A lone phenylalanine, the only aromatic residue in the part of the target contacted here, sits on a helical surface crowded with arginine, lysine and glutamate. Leucine, methionine, alanine and valine lie among those charges, so a binder at this site meets greasy patches and charged side chains together. The target is the sporulation protein SsgA from Streptosporangium, and the sequence used may be one domain of it.

Target sequence: MPDRKDPFAGADRPGTGQHTAGGKAGSHPYAGTSYSPLADPEFFTNADIRNYCERARGEFLRLSFEVAMASEVLRAVLKEVPDPEARLFGSAARARRVARHLKKTADDARDAAKNAARTYAAFQREYDPELSSTRRTRPAPARRRFDFGL

The binder is a 91-residue helical minibinder, and its second and third helices make the contacts.

Starting binder sequence: NEKEKLMKLLKKEQKDLKKDQKDFEKATKGEDDEEVKDIMDQFKEFGYQLKRMIKQLKNGKPLIIVKAMFREYKKLLGEFGKLVIKRLKKK

Folding the sequences together gives this model.
Amino acid sequence: MPDRKDPFAGADRPGTGQHTAGGKAGSHPYAGTSYSPLADPEFFTNADIRNYCERARGEFLRLSFEVAMASEVLRAVLKEVPDPEARLFGSAARARRVARHLKKTADDARDAAKNAARTYAAFQREYDPELSSTRRTRPAPARRRFDFGL
Amino acid sequence: NEKEKLMKLLKKEQKDLKKDQKDFEKATKGEDDEEVKDIMDQFKEFGYQLKRMIKQLKNGKPLIIVKAMFREYKKLLGEFGKLVIKRLKKK
Repeated sequence: MPDRKDPFAGADRPGTGQHTAGGKAGSHPYAGTSYSPLADPEFFTNADIRNYCERARGEFLRLSFEVAMASEVLRAVLKEVPDPEARLFGSAARARRVARHLKKTADDARDAAKNAARTYAAFQREYDPELSSTRRTRPAPARRRFDFGL
Repeated sequence: NEKEKLMKLLKKEQKDLKKDQKDFEKATKGEDDEEVKDIMDQFKEFGYQLKRMIKQLKNGKPLIIVKAMFREYKKLLGEFGKLVIKRLKKK
């Protein structure tokens, strides 16, 4: 397992369907770099926040599914390990005790996906006045560099 | 044989999932709350996992491994189905 690179960076993995579809994302930093698709965001617009939160949710949700599958595969493989002195049900119990930690990891990734979505929801809620009022755009742009109109 | 039976099951699940996804999309057309978006994302992930299991089975992945993946898939799908039904009953 080459974890020295970003473990989420697998070039053949469809981490976010749209930027791996059609090869157009080939120039994306993720495709040619050691950084994950979540690295180094620039938050200049409402769309930037939404896109990052959606990308983050997608990455964690996919990892949640993949790790859940892996936990069950690990359990199944370990259940088949012979125990010269084990009782029949001891082999299954040992396998479950090992694999449950991957299952917990999958559950945590699912929770991480939910929190990424909550970030965007919180942004919409906390900055609702700015988002619903385009008539006040002049005072804000120069001080924050953030454009609520995009 | 067992490989052919599993392949049939996987492809049937793929069809059923696509139908359920379309039914959900139709029932929630115009709704854009976070719960609807989450359910739509999960439909996509379930679909992706079925495609992976089918490809791995075709590529000779050991049957015990693909069966384990499908077992977990079905468990996750059962919990997801409860979420979908609950959302649709909020009308």

The phenylalanine is target Phe65. Binder Glu45, Phe46, Gln49 and Leu76 all pack on it, while binder Lys37, Asp41 and Arg71 form salt bridges with target Glu54, Arg57 and Glu72. All structures and binding effects described here are computed predictions, not measurements. Each candidate is compared with the baseline, the best design so far.

The first candidate combines K37Y and E45W, both on helix 2 of the binder. Lys37 pairs with target Glu54, and Glu45 packs on target Leu61, Arg62 and Phe65. In this model, the two swaps render the binder far less sticky toward the target, and the baseline stays. Tyr37 finds no steady partner, Trp45 keeps Arg62 and Phe65 but not Leu61, and the binder settles in a different pose. Losing the charge pair at position 37 may contribute.

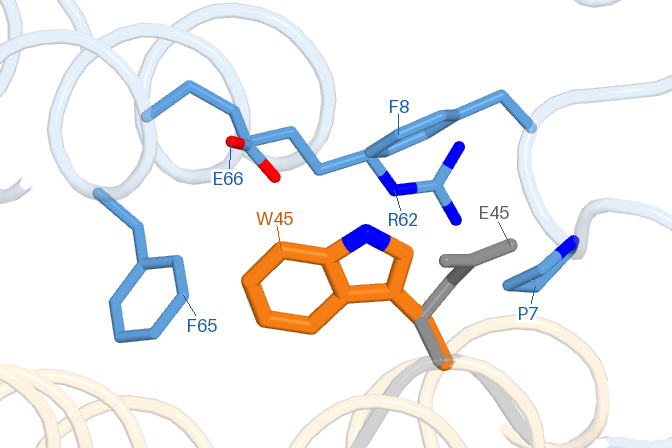
E45W with the old binder laid onto the new pose, near target Arg62, Phe65 and Glu66; the old side chain is gray, the new one orange and the target's residues blue. Throughout, dashed lines are the polar contacts of just the one model drawn; only those that persist from model to model count as bonds in the text.

The next candidate carries D38Y on helix 2 and A68H on helix 3. Asp38 only grazes target Arg57, whereas Ala68 packs on target Glu72 and Val73. This variant binds the target much worse, probably, and is set aside. The model no longer places the binder with confidence, so its new contacts cannot be read. One plausible reason is that histidine is too large and polar for the spot alanine filled.

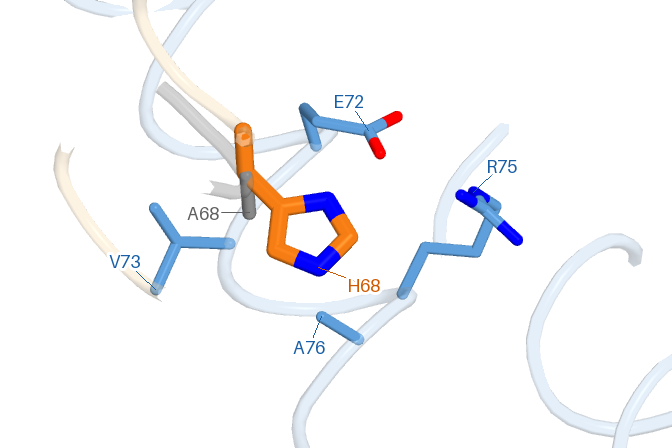
A68H beside target Glu72, Val73, Arg75 and Ala76.

Another candidate pairs E34R on helix 2 with R71N on helix 3. Glu34 lightly touches target Ala117; Arg71 packs on target Glu72 and forms a salt bridge with it, despite having target Arg75 nearby. Were these swaps adopted, the binder would be expected to bind the target more loosely, so the baseline is kept. The pose shifts, Arg34 now brushes target Arg118, and Asn71 has no steady contact. The lost charge pair with Glu72 is a likely factor.

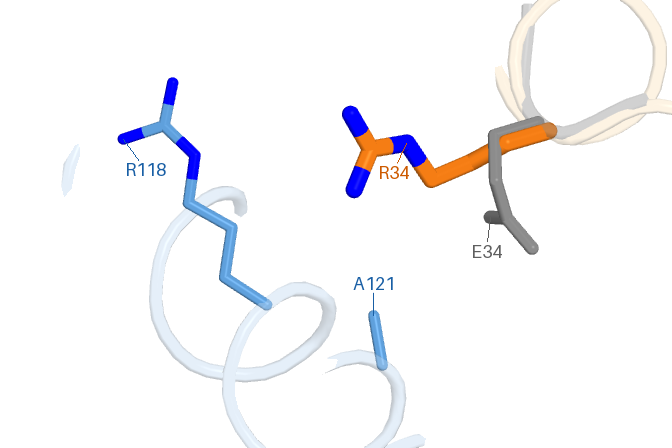
E34R with the old binder laid onto the new pose, near target Arg118 and Ala121.

A triple swap follows: Y48M and Q49N on helix 2, and L76Y on helix 3. Tyr48 packs on target Pro14, Gln49 on target Phe65 and Met69, and Leu76 on Phe65. With Y48M, Q49N and L76Y together, predicted binding weakens greatly, and the baseline remains. No trustworthy placement emerges. All three positions held target contacts, and the result cannot say which swap does the harm.

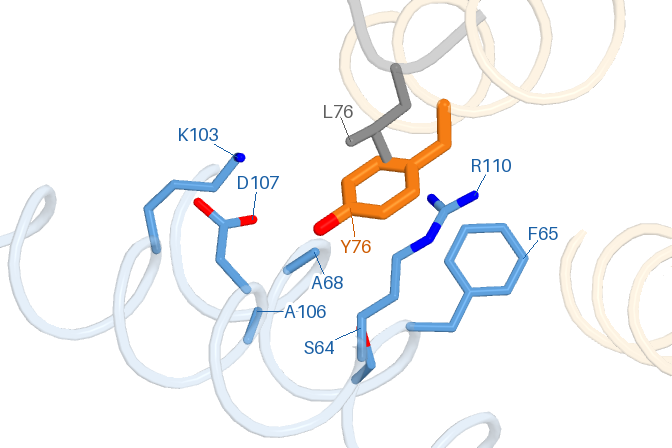
L76Y among target Phe65, Ala68, Lys103 and Arg110.

D38E and Q49D come next, both on helix 2. Asp38 sits at the edge of target Arg57, and Gln49 packs on target Phe65 and Met69. Applied to this binder, the pair yields a far looser predicted binder of the target and is not carried forward. The pose is again uncertain. D38E preserves the negative charge near Arg57, while Q49D puts a new charge against two greasy residues, which may be the costlier change.

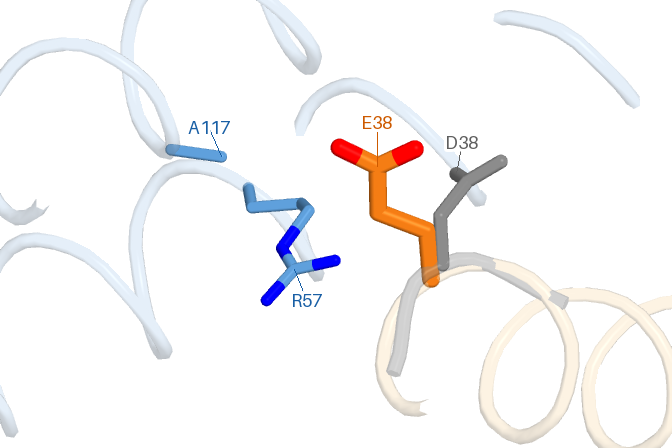
D38E laid onto the earlier design's pose, near target Arg57 and Ala117.

The candidate after that joins E45D and Y48K, also on helix 2. Glu45 rests on target Leu61, Arg62 and Phe65, and Tyr48 on target Pro14. Predicted affinity class for E45D with Y48K: severely compromised, so the baseline stands. The model gives no reliable interface to inspect. The shorter acid may reach less of its surroundings, and lysine gives up tyrosine's aromatic ring, but the two effects cannot be separated.

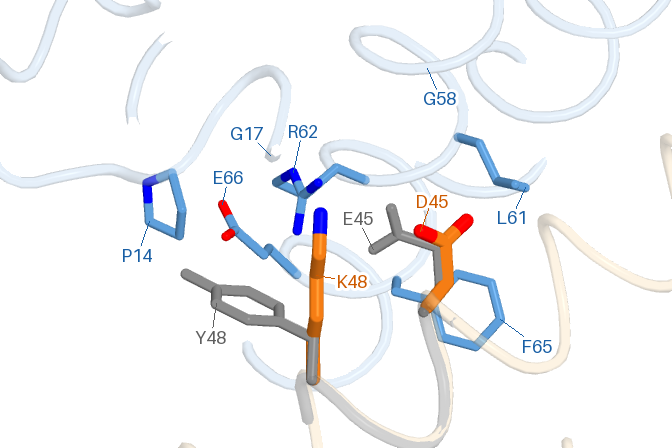
E45D and Y48K laid onto the earlier design's pose, near target Pro14, Leu61, Arg62 and Phe65.

D38E returns, this time with R52K; both positions are on helix 2. Asp38 barely reaches target Arg57, and Arg52 barely reaches target Glu66. In this model, the pair renders the binder stickier toward the target, and this candidate becomes the new baseline. Glu38 now packs on Arg57, Lys52 forms a salt bridge with Glu66, and the unchanged Gln49 gains a hydrogen bond to Glu66. Glutamate's extra length probably helps it meet Arg57, though the gain belongs to the pair.

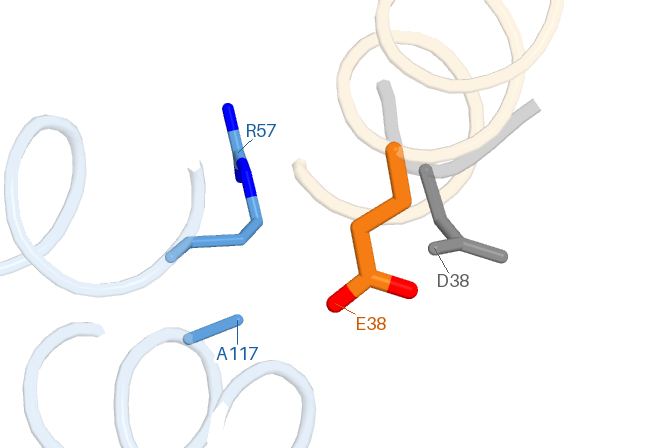
D38E near target Arg57 and Ala117.

From this baseline, a candidate takes F46H on helix 2 and E72M on helix 3. Phe46 packs on target Phe65. Binder Glu72 packs on target Ala68, Met69 and Glu72 and pairs with target Lys103, but its charge lies close to the like charge of target Glu72. The F46H and E72M variant binds the target about equally, probably, and the baseline is unchanged. His46 still packs on Phe65, and Met72 keeps its neighbors and adds packing on Lys103, while Glu45 loses a salt bridge with target Arg62. Histidine is also aromatic, which may be why it is tolerated.

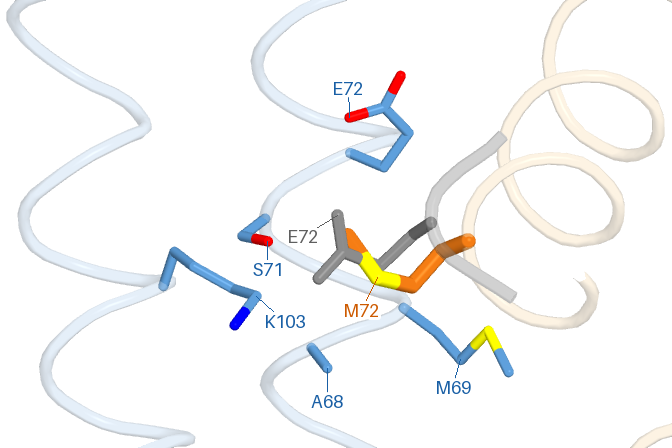
E72M near target Ala68, Met69, Glu72 and Lys103.

Y48R on helix 2 and K75I on helix 3 are tried together. In the current baseline Tyr48 just touches target Glu66, and Lys75 has no steady target contact. Once both are adopted, the binder is predicted to bind the target far more loosely, so neither is kept. The placement is no longer confident. Arginine near Glu66 might look favorable on charge alone, so the contacts do not explain this result.

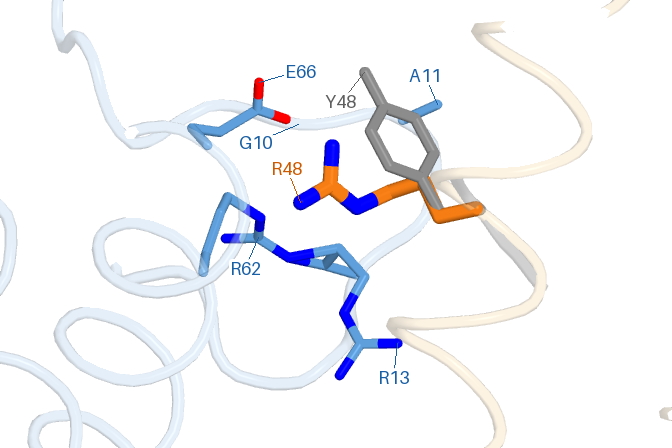
Y48R laid onto the earlier design's pose, near target Arg13, Arg62 and Glu66.

Three helix 2 swaps follow: K37R, D41K and K44A. Lys37 pairs with target Glu54 but lies near target Arg50, Asp41 pairs with target Arg57, and Lys44 touches nothing steadily. With the three combined, predicted binding weakens severely, and the baseline holds. The pose shifts. Arg37 has no steady contact, and Lys41 pairs with Glu54 but now crowds Arg57 with a like charge. Glu38 gains a salt bridge with Arg57, while Gln49 loses its hydrogen bond to Glu66. The charge reversal at position 41 is a reasonable suspect.

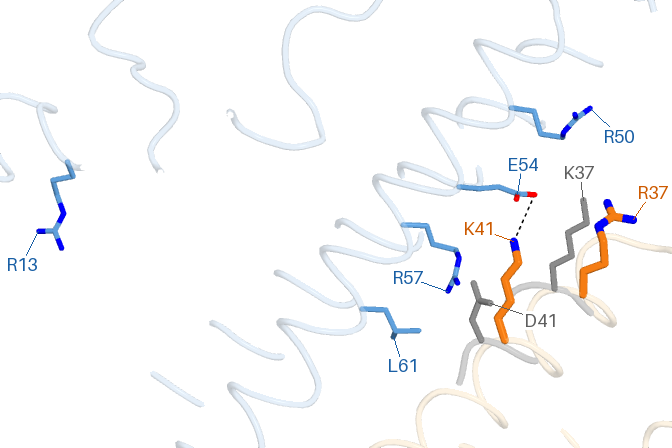
D41K and K37R near target Arg50, Glu54, Arg57 and Leu61.

The same two charged positions change differently in K37S and D41A, joined by E72M on helix 3. The old residues offer salt bridges to target Glu54, Arg57 and Lys103 respectively, with like charges near Lys37 and Glu72. Applied to this binder, the trio yields a tighter predicted binder of the target and becomes the new baseline. Ser37 hydrogen-bonds to Arg57, Ala41 lightly touches Arg57 and Leu61, and Met72 packs on target Ala68, Met69, Glu72 and Lys103. Tyr48 now packs on Arg62, although Gln49 loses its bond to Glu66. Removing like-charge strain may outweigh the lost salt bridges, but no single swap can claim the gain.

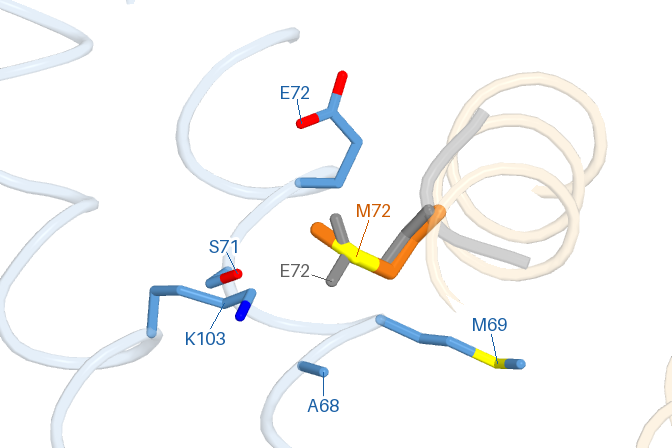
E72M near target Ala68, Met69, Glu72 and Lys103.

The next candidate has D23N on helix 1, F46H on helix 2 and I64L on helix 3. Only Phe46 has a steady contact, packing on target Phe65. Predicted affinity class for this trio: essentially unaltered, and the baseline stays. His46 still packs on Phe65, Leu64 grazes target Ala76, and Gln42 loses its packing on Leu61. The aromatic contact at position 46 again survives the swap.

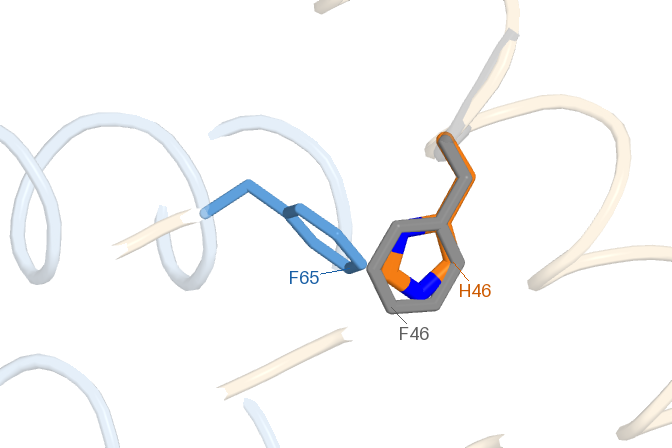
F46H beside target Phe65.

S37T, E45L and F46Y all fall on helix 2. Ser37 hydrogen-bonds to target Arg57; Glu45 packs on target Leu61, Arg62 and Phe65 and pairs with Arg62; Phe46 packs on Phe65. In this model, the trio renders the binder far less sticky toward the target and is dropped. Thr37 loses its bond, and Leu45 keeps the packing but cannot keep the salt bridge. Tyr46 stays on Phe65. Elsewhere, Glu38 pairs with Arg57 and Met53 gains packing on Met69, but Gln42, Tyr48 and Tyr73 lose contacts with Arg110, Arg62 and Met69. The missing charge at position 45 may matter.

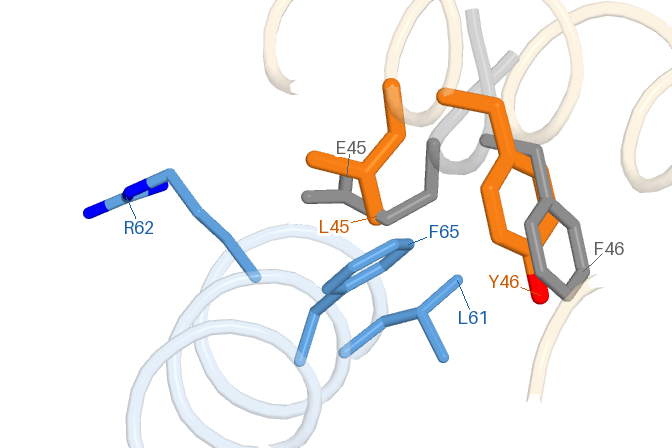
E45L and F46Y near target Leu61, Arg62 and Phe65.

Q42I on helix 2 is paired with I65T on helix 3. Gln42 packs on target Leu61 and hydrogen-bonds to target Arg110, and Ile65 packs on target Val73. This variant binds the target about equally, probably, so the baseline is retained. Ile42 gives up the hydrogen bond but still packs on Leu61, and Thr65 still packs on Val73. Preserved packing is a plausible reason for the small effect.

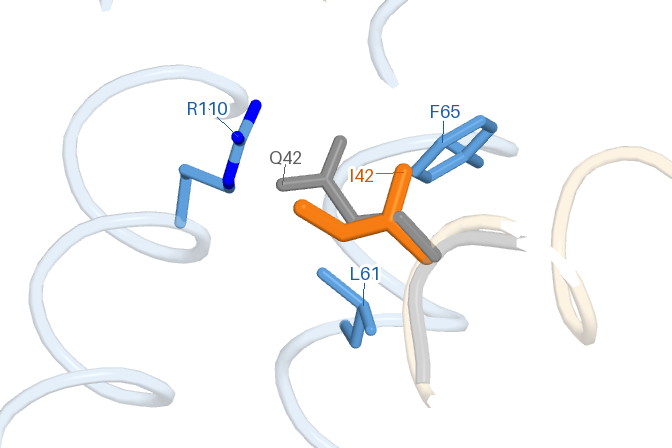
Q42I near target Leu61, Phe65 and Arg110.

M40L and F46H, both on helix 2, form another candidate. Met40 has no steady target contact, while Phe46 packs on target Phe65. Once both are adopted, the binder is expected to bind the target about as before, and the baseline does not move. Leu40 remains without a steady contact, and His46 keeps its place on Phe65, consistent with an aromatic ring being sufficient there.

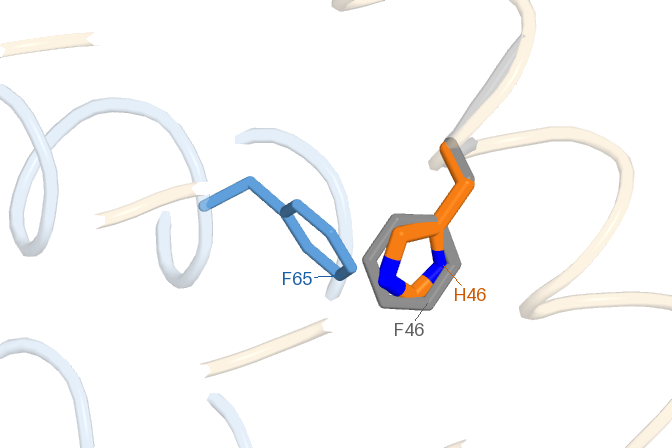
F46H with the old binder laid onto the new pose, beside target Phe65.

Q42I and I65T reappear, now with D23N on helix 1. Gln42 touches target Leu61 and Arg110, Ile65 touches target Val73, and Asp23 has no steady target contact. With all three, predicted binding holds roughly steady, and the baseline is kept. The bond to Arg110 is lost, both packing contacts remain, and Asn23 still touches nothing steadily. Again, the retained packing probably cushions the change.

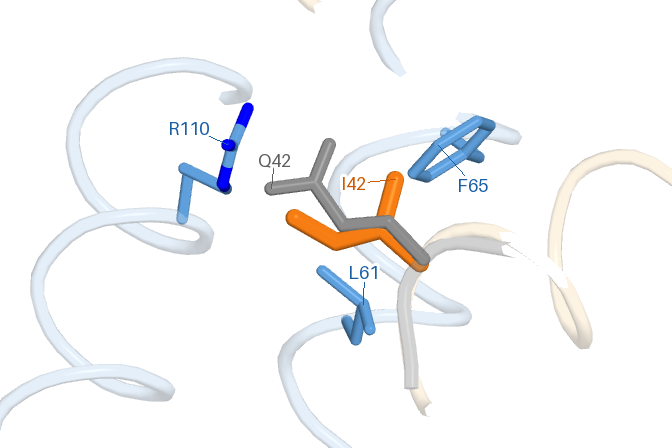
Q42I near target Leu61, Phe65 and Arg110.

F46H also appears with K74N and F80L, both on helix 3. Phe46 packs on target Phe65; Lys74 and Phe80 have no steady target contacts. Applied to this binder, the trio yields a predicted binder roughly equivalent to the baseline, and it is not adopted. The pose shifts, yet His46 still packs on Phe65, and the other two positions remain without steady contacts, which fits their small apparent influence.

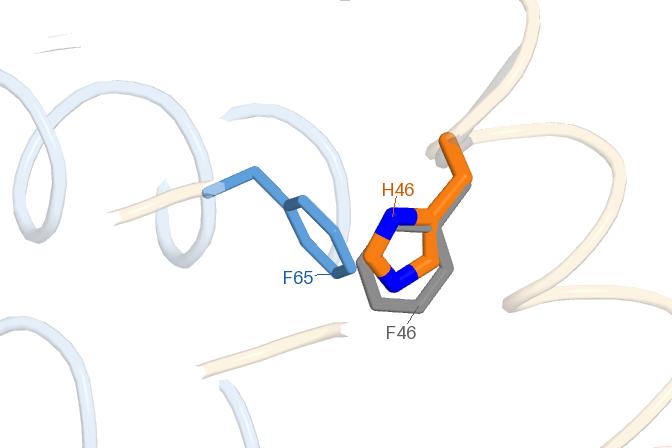
F46H with the old binder laid onto the new pose, beside target Phe65.

The best design overall is therefore the one carrying K37S, D38E, D41A, R52K and E72M. It is predicted to bind far better than the starting design.

Best binder sequence: NEKEKLMKLLKKEQKDLKKDQKDFEKATKGEDDEEVSEIMAQFKEFGYQLKKMIKQLKNGKPLIIVKAMFRMYKKLLGEFGKLVIKRLKKK

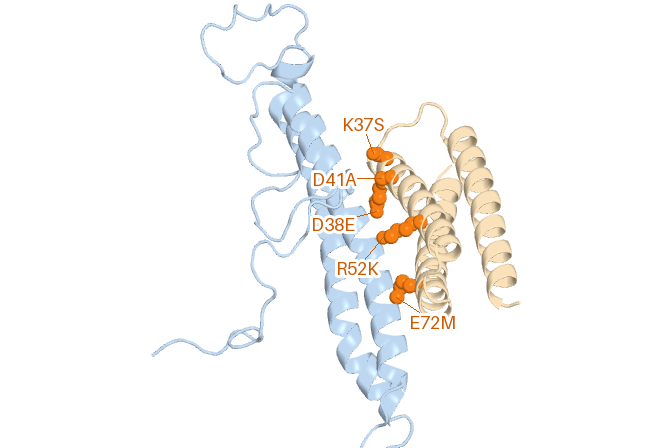
The whole final complex, with the target pale blue, the binder pale orange and the side chains that differ from the start shown as orange spheres.

For this target, the predictions favor a binder that covers Phe65 and its greasy neighbors while matching the surrounding charges. On helix 2, position 46 needs an aromatic side chain: phenylalanine and histidine perform alike, while tyrosine appears only in a losing combination. Glutamate at 45 is worth keeping, since tryptophan, aspartate and leucine all appear in much weaker candidates. Tyrosine at 48 and glutamine at 49 also look worth preserving, though every replacement there was tested alongside other swaps. Position 42 mainly needs packing on Leu61; its hydrogen bond to Arg110 seems dispensable.

Around Arg57, the favored set is serine at 37, glutamate at 38 and alanine at 41, with lysine at 52 facing Glu66. A positive charge at 41 is best avoided. On helix 3, the models support small alanine at 68, arginine at 71 to pair with Glu72, methionine at 72 and leucine at 76, while position 65 accepts isoleucine or threonine against Val73. Because the swaps came in groups, these preferences are guides for the next design, not proven rules.